# Designing a minibinder for a C4-type zinc ribbon protein

The target is a C4-type zinc ribbon domain-containing protein from Lentisphaerota.

Target sequence: MRDLLTALLELQELEIVLEESQIVHGDATAQVAVALTARIGRLRAGVSTQDLRRFDALRRSGPAVVRERGGTCGGCHLNVTRGDLNRMRRCEVDWVCPNCGRYLFLSEPRPSAVE

Starting minibinder: SQERKRRFKIMLQVGYEEAVAKLKSEKLKREFAREFNALMDEANSYVKSDEEIFQELLKILNKFA

Predicted complex (target, then binder):
């Protein structure tokens, strides 16, 4: 699950970079736009069709992948219960916000202070 | 904005990485890397505009094409 979320985060970032470069720099970015499109294509080739459909659907209205911070979804800004987060960390359910449906990149848990 | 500046640097980095991957010679890769690192130092100084930095990238990309 973490590898998928890492790939989708990069894919999202590169799509935003490509969109922004074309708006801001226009045709001047053509050579770099080819490079960005090639990288995006390779990332997409490594993601399942089902995950790409979900990703693309979410991207129509904003970010498809957001970070979890302190138990909060970075997309909808609602809390995700500790139980839901624990099930996601154990890979018992997909890393998806139960409130908004965005892919949710979980923060690393802090180590216990046992030492 | 800071987000636009960050995304601009990502654009430069991807342009470089895709181009360097096409080079067949390690000597050429090292020369290309040195020129790109110098460009990124310039970009991080914020002395030149993004457009000026982008035009320098295009010159470097064409040099090693």
């Amino acid at each position: 699950m973490r590898d998928l979320l890492t790939a989708l985060l990069e894919l999202q970032e590169l799509e935003i970079v490509l969109e922004e470069s074309q708006i801001v720099h226009g045709d001047a970015t053509a050579q770099v736009a080819v490079a960005l499109t090639a990288r995006i294509g390779r990332l997409r080739a490594g993601v399942s069709t089902q995950d790409l459909r979900r990703f693309d659907a979410l991207r129509r209205s904003g970010p498809a992948v957001v970070r979890e911070r302190g138990g909060t979804c970075g997309g909808c800004h609602l809390n995700v219960t500790r139980g839901d987060l624990n099930r996601m960390r154990r890979c018992e359910v997909d890393w998806v916000c139960p409130n908004c449906g965005r892919y949710l990149f979980l923060s690393e848990p802090r180590p216990s202070a046992v030492e | 904005s800071q987000e636009r500046k960050r995304r601009f640097k990502i654009m430069l980095q991807v342009g470089y990485e895709e181009a360097v991957a096409k080079l067949k010679s390690e000597k050429l890769k090292r020369e290309f890397a040195r020129e790109f690192n110098a460009l990124m130092d310039e970009a991080n100084s914020y002395v030149k505009s993004d457009e000026e930095i982008f035009q320098e990238l295009l010159k470097i990309l064409n040099k090693f094409a």

Every structure here is modeled, and every verdict on binding is a prediction drawn from those models rather than a measurement.

## 1. What do Val47Gly and Asn62Glu do together?

The mutant ranks lower than the starting design, which remains the template, the design that new substitutions are made on. The binder's loop position 47 has no lasting contact with the target in either form. On helix 3, Asn62's faint contact with target Gln31 disappears, and neighboring Leu61 loses its hold on the same glutamine. This pair alone cannot show which substitution is responsible.

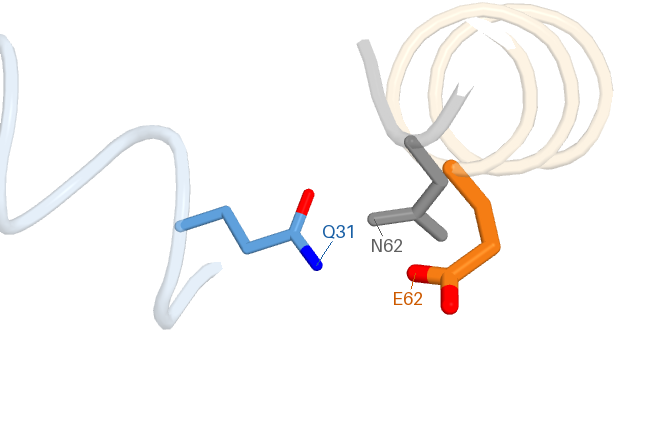
Asn62Glu beside target Gln31, with the old side chain in gray, the new one in orange and the target residue in blue. The close-ups each come from a single predicted structure, whose polar contacts are dashed; a bond that most other predictions lack is treated as absent in the text.

## 2. How does Leu61Val fare?

It ranks lower. Leu61, on the binder's helix 3, rests against target Gln31, whereas the valine mutant cannot be placed on the target with confidence. Valine is shorter and less comfortable in a helix, and either property could contribute.

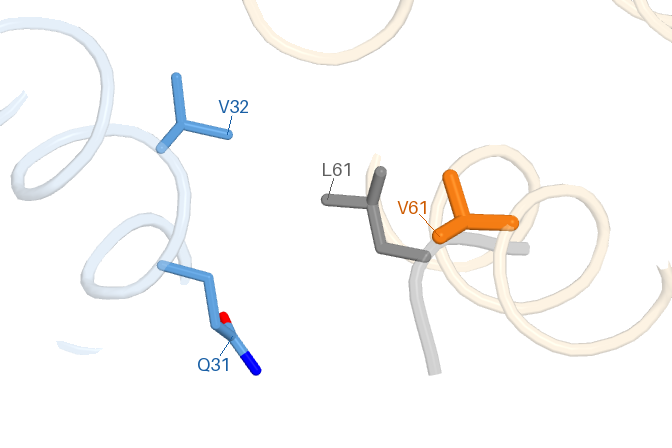
Leu61Val with target Gln31 and Val32.

## 3. What happens with Asn62Glu alone?

The ranking holds about level, and the template is kept. Glutamate gives up the light touch on target Gln31, apparently at little cost. That points to Val47Gly, alone or in combination, as the trouble in the first mutant, perhaps because glycine loosens the loop.

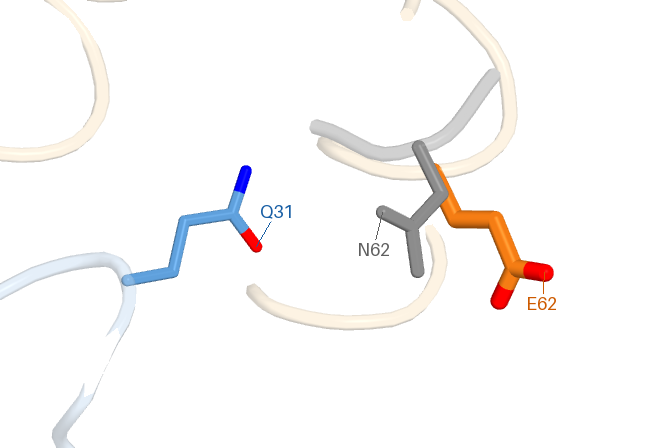
Asn62Glu next to target Gln31.

## 4. What if Glu56Lys accompanies Asn62Glu?

This mutant ranks about the same as the template and is not adopted. Neither new helix 3 side chain engages the target steadily, nor did the original Glu56, which may be why reversing its charge is tolerated.

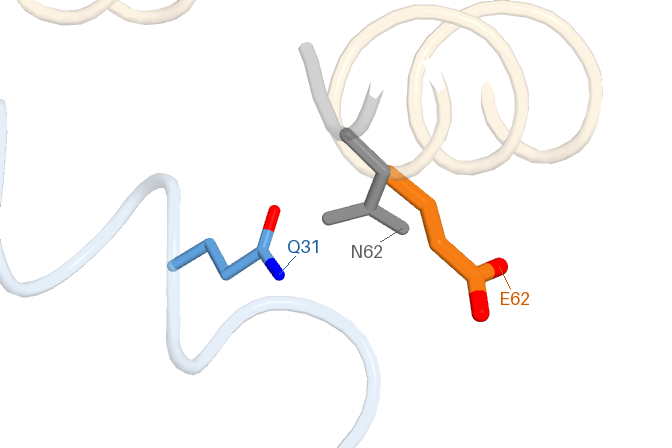
The Asn62Glu half of the pair, with target Gln31.

## 5. Where do Lys27Glu and Ser45Tyr leave the design?

They leave it ranked lower. Both positions lie on the binder's helix 2, without lasting target contacts before or after. The interface contacts do not explain the drop.

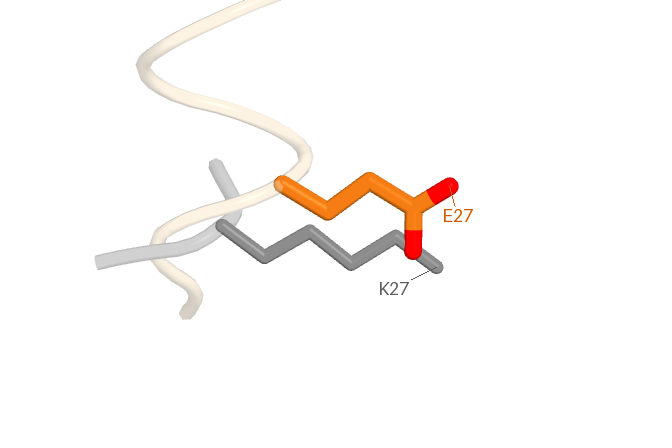
Lys27Glu, with no target residue near enough to draw.

## 6. What comes of Arg4Tyr with Phe8Met?

The pair ranks far lower. On the template's helix 1, Arg4 forms a salt bridge with target Glu20 and Phe8 lies against target His25. The mutant has no reliably modeled position on the target. Tyrosine cannot supply arginine's positive charge, and methionine lacks phenylalanine's flat ring, so either loss could matter.

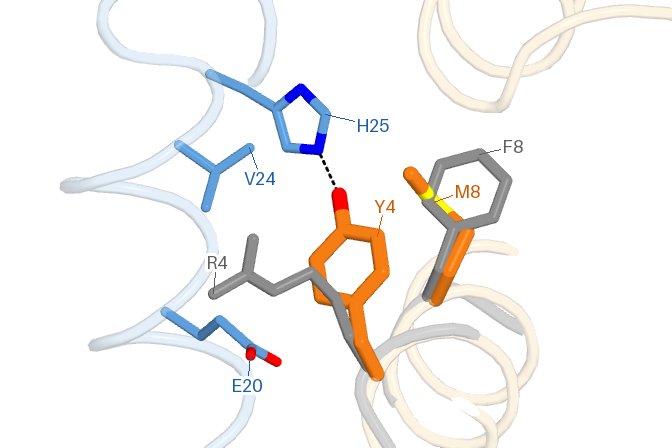
Arg4Tyr and Phe8Met with target Glu20, Val24 and His25.

## 7. How does Ile10Val compare?

It ranks roughly even with the template, so isoleucine stays. Ile10 on helix 1 touches target Glu13 and Val17, while the smaller valine reaches only Val17. Keeping that hydrophobic contact seems to be enough here.

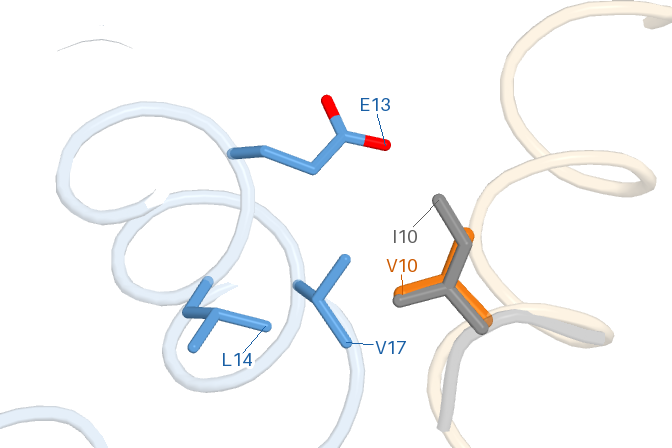
Ile10Val with target Glu13, Leu14 and Val17.

## 8. What does Leu61Ala do?

Alanine ranks lower than leucine. It no longer reaches target Gln31, and helix 1 feels the change too: binder Val14 shifts from target Ala35 to Arg39, and binder Glu18 loses its salt bridge to target Arg42. With valine and alanine both falling short, position 61 appears to benefit from leucine's reach.

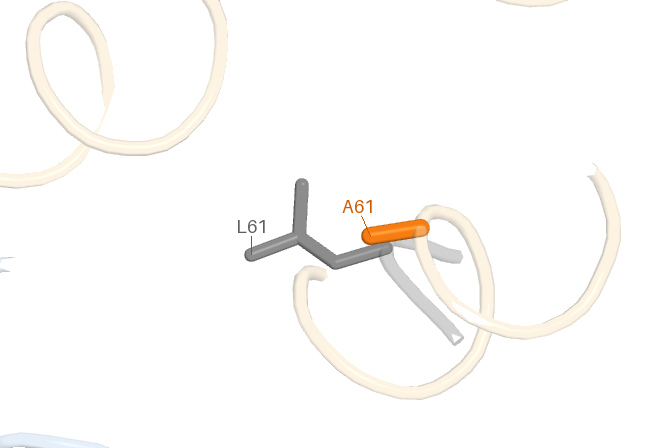
Leu61Ala, with the old binder laid onto the new pose and no target residue close enough to show.

## 9. What is the effect of Met11Tyr?

The ranking hardly moves, and the template keeps methionine. Met11 on helix 1 nestles among target Val17, Ser21 and Val32. Tyrosine retains these partners and adds Thr29 and Leu36.

Other binder residues adjust. Val14 trades target Ala35 for Val32 and Arg39, Phe54 trades target Val32 for His25, and Glu18 loses its bridge to target Arg42. The gains and losses may simply cancel, a reminder that a side chain can touch more of the target without improving the design.

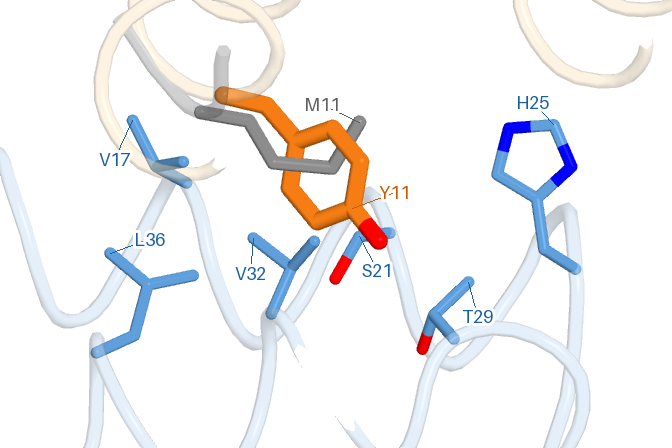
Met11Tyr among target Val17, Ser21, His25, Thr29, Val32 and Leu36.

## 10. How do Glu42Tyr and Asn62Glu fare as a pair?

Together they rank lower. Position 42 on helix 2 makes no steady contact with either side chain, position 62 again lets go of target Gln31, and binder Phe54 picks up target His25. Since Asn62Glu alone is neutral, suspicion falls on the tyrosine or the combination, though the contacts offer no mechanism.

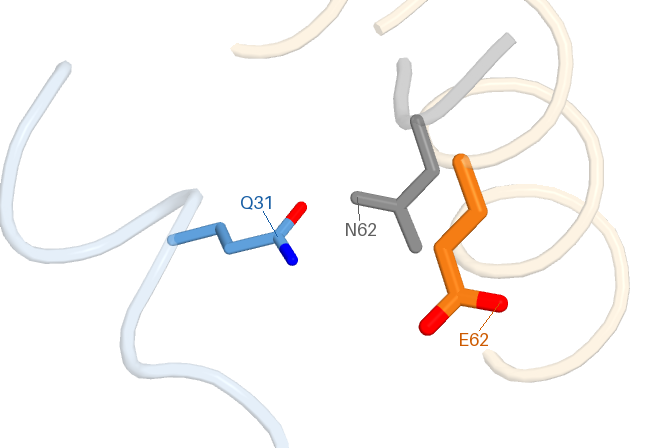
Asn62Glu in this double mutant, with target Gln31.

## 11. What follows from Val14Ile and Phe54Lys?

A far lower ranking follows. In the template, Val14 on helix 1 meets target Ala35 and Leu36, and Phe54 on helix 3 covers target Ala28, Thr29 and Val32. The mutant's placement is too uncertain to read contacts from. A charged lysine is probably a poor match for that largely nonpolar patch, but crowding by isoleucine cannot be ruled out.

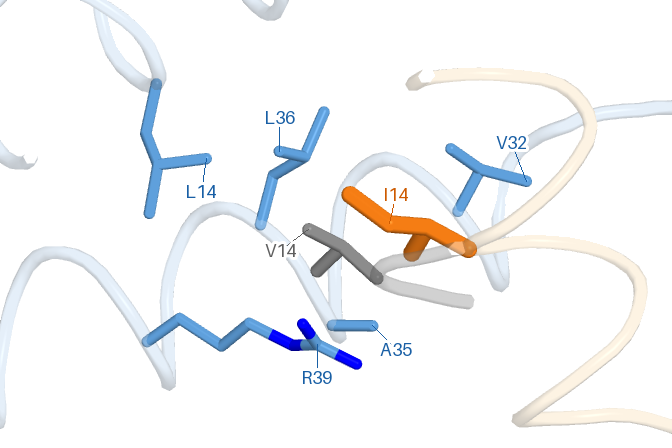
Val14Ile with target Leu14, Val32, Ala35, Leu36 and Arg39.

## 12. What about Lys5Arg with Gln13Arg?

This mutant ranks lower. Neither helix 1 position holds on to the target, before or after. Elsewhere, binder Met11 moves from target Ser21 to Thr29, and binder Leu61 parts from target Gln31. The effect may be indirect, and it cannot be assigned to either arginine.

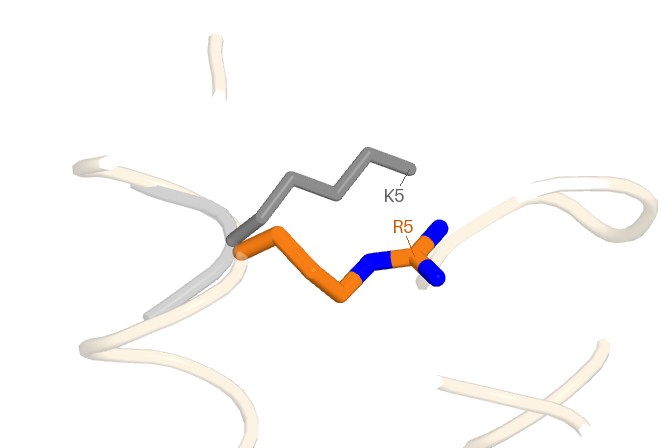
Lys5Arg, with no target residue within drawing range.

## 13. How does Gly15Ala fare?

It ranks far higher and becomes the new template. Gly15 on helix 1 only grazes target Val32 and Ala35, whereas alanine's methyl group sits against Val32. Binder Val14 also exchanges target Ala35 for Arg39, and binder Phe54 gains target His25.

The methyl probably fills a small gap beside a hydrophobic target residue. Alanine also favors a helix much more than glycine does, so it may steady the segment that carries most of the interface.

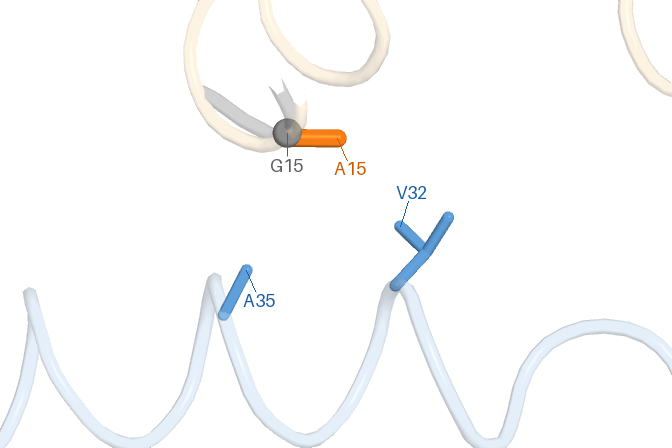
Gly15Ala with target Val32 and Ala35.

## 14. What do Glu17Leu and Leu57Phe bring?

Against the new Ala15 template, they rank far lower. Leucine at helix 1 position 17 cannot form glutamate's salt bridge with target Arg39, and binder Glu18 loses its bridge to that arginine as well. Position 57 on helix 3 only skims target Val32 with either side chain, and binder Met11 gains target His25. Leaving Arg39 without its acidic partners is a plausible cause, although neither substitution is tested alone.

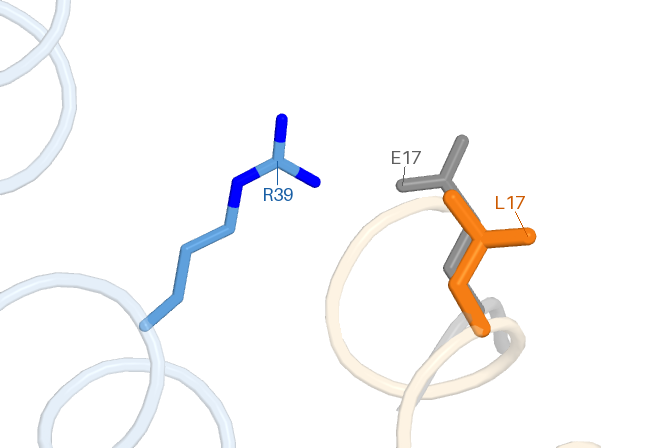
Glu17Leu with target Arg39.

## 15. What happens with Ile10Glu?

The design ranks far lower. Isoleucine's contacts with target Glu13 and Val17 give way to a negative charge close to the equally negative Glu13. Binder Met11 also loses target Ser21, while binder Asn62 gains a hydrogen bond to target Gln31. Given that valine is tolerated on the earlier template, repulsion and lost hydrophobic contact are the likely problems.

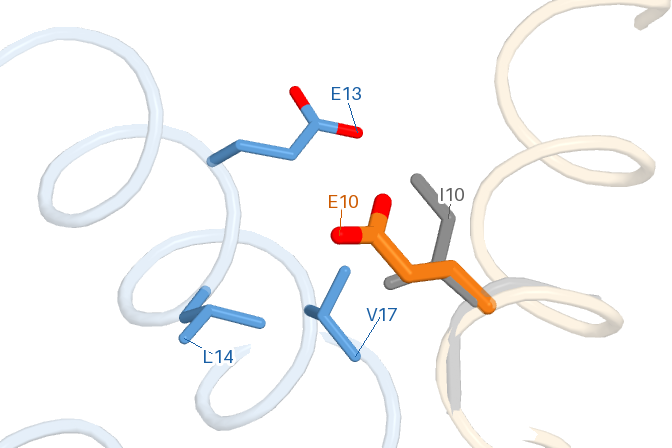
Ile10Glu with target Glu13, Leu14 and Val17.

## 16. How does Asn62Glu behave alongside Ala15?

It ranks on a par with the template and is not carried forward. As before, the marginal contact with target Gln31 vanishes, suggesting that the design depends little on it.

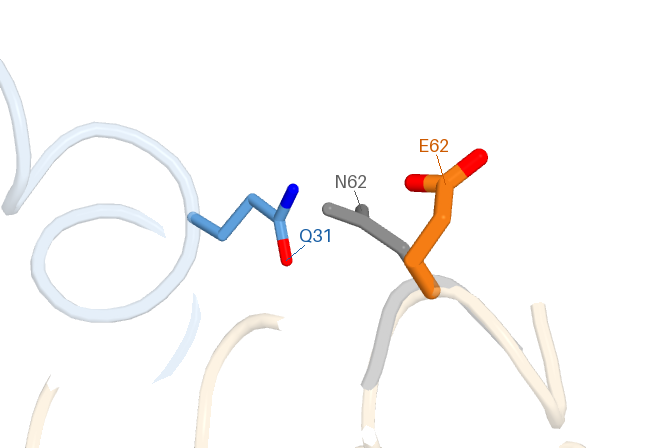
Asn62Glu and nearby target Gln31.

## 17. What is the result of Phe8Leu with Leu61Tyr?

The combination ranks far lower. In this template Phe8 only brushes target His25, and leucine has no steady partner there. Tyr61 lies against target Gln31, as Leu61 does. Such modest contact changes do not account for so large a fall, or reveal which substitution drives it.

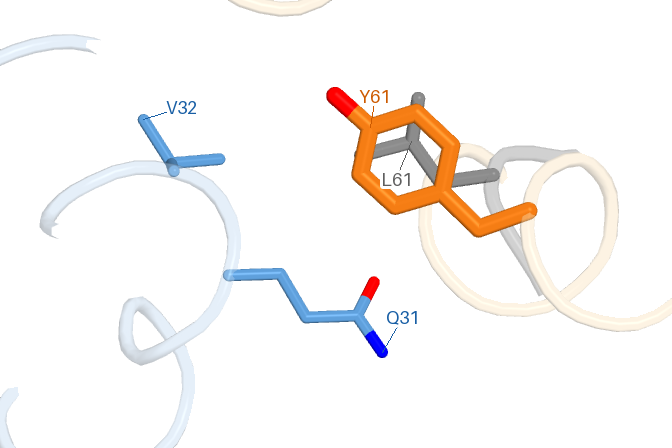
Leu61Tyr with target Gln31 and Val32.

## 18. How does Arg7Trp compare?

Tryptophan ranks far lower. Arg7 on helix 1 lies along target Ile16 and Val17 while its charged tip forms salt bridges with Glu13 and Glu20. Tryptophan keeps the hydrophobic contacts and leans on Glu20, but it cannot pair with either charge. Binder Arg4 picks up a bridge to Glu20, as in the starting design, without rescuing the mutant. The positive charge at position 7 therefore looks important.

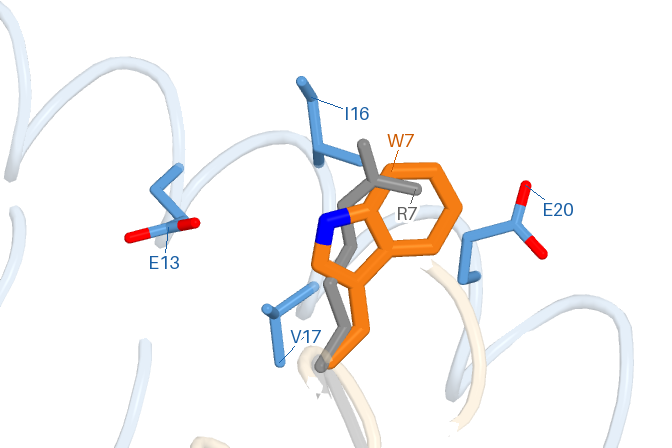
Arg7Trp with target Glu13, Ile16, Val17 and Glu20.

## 19. What do Leu12Met and Phe32Leu do together?

They rank higher, and both are kept. Neither binder position, 12 on helix 1 or 32 on helix 2, has a lasting target contact before or after. Binder Arg4 gains the salt bridge to target Glu20, while binder Met11 loses target Ser21. Repacking within the binder might adjust how helix 1 is presented, but the contacts do not establish this, and the credit belongs to the pair.

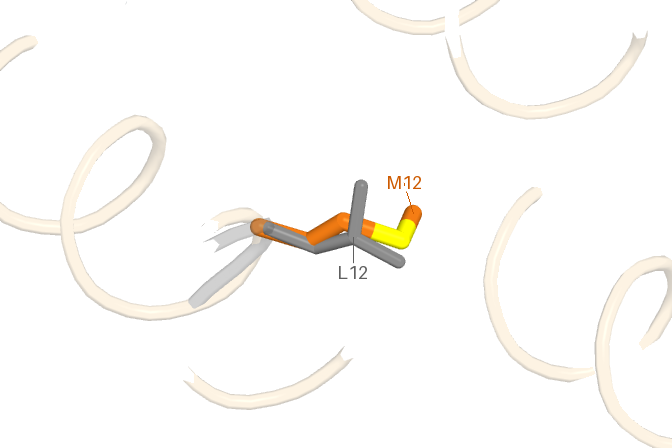
Leu12Met, with no target residue close enough to appear.

## What does this target want from a binder?

The best design carries Leu12Met, Gly15Ala and Phe32Leu. It ranks far higher than the start, and its interface is predicted with confidence.

Final minibinder: SQERKRRFKIMMQVAYEEAVAKLKSEKLKRELAREFNALMDEANSYVKSDEEIFQELLKILNKFA

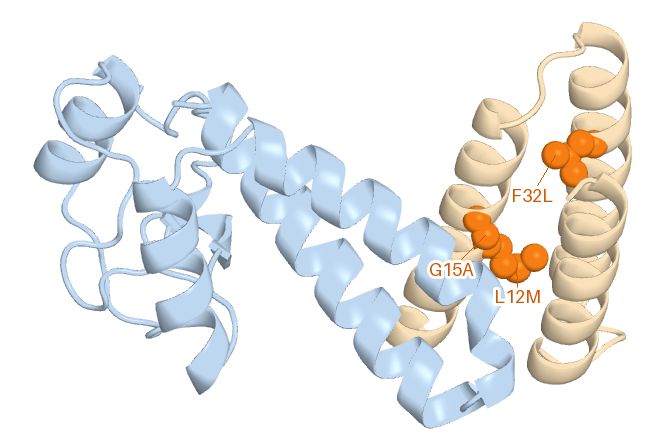
The final complex, with the target in pale blue, the binder in pale orange and side chains that differ from the start as orange spheres.

The predictions favor a helix 1 that is positive at one end, hydrophobic in the middle and negative at the other. Binder Arg4, Arg6 and Arg7 meet the acidic patch formed by target Glu13 and Glu20, with the clearest evidence for Arg7. At the far end, binder Glu17 and Glu18 pair with target Arg39, and Glu18 also reaches Arg42.

Between these charges, nonpolar side chains are favored. Binder Ile10 and Met11 cover target Val17, Met11 extends to Val32, and binder Val14 meets target Leu36 and Arg39. Valine at 10 and tyrosine at 11 are tolerated in the starting design. Alanine in place of glycine at 15 gives the largest predicted gain, although its contact with target Val32 is not among the final design's main ones, so helix stability may be part of its value.

On helix 3, the favored designs keep the aromatic Phe54 over target His25, Ala28, Thr29 and Val32. They also keep leucine at 61, even though it is Asn62 that engages target Gln31 in the final model.

The predictions argue against an acid at binder position 10, swapping the charge at 7 for aromatic bulk, and shortening Leu61. Replacing Arg4, Phe8, Val14, Glu17 or Phe54 also looks risky, though that evidence comes only from double mutants. Positions away from the interface deserve care too, since substitutions there move the ranking in both directions.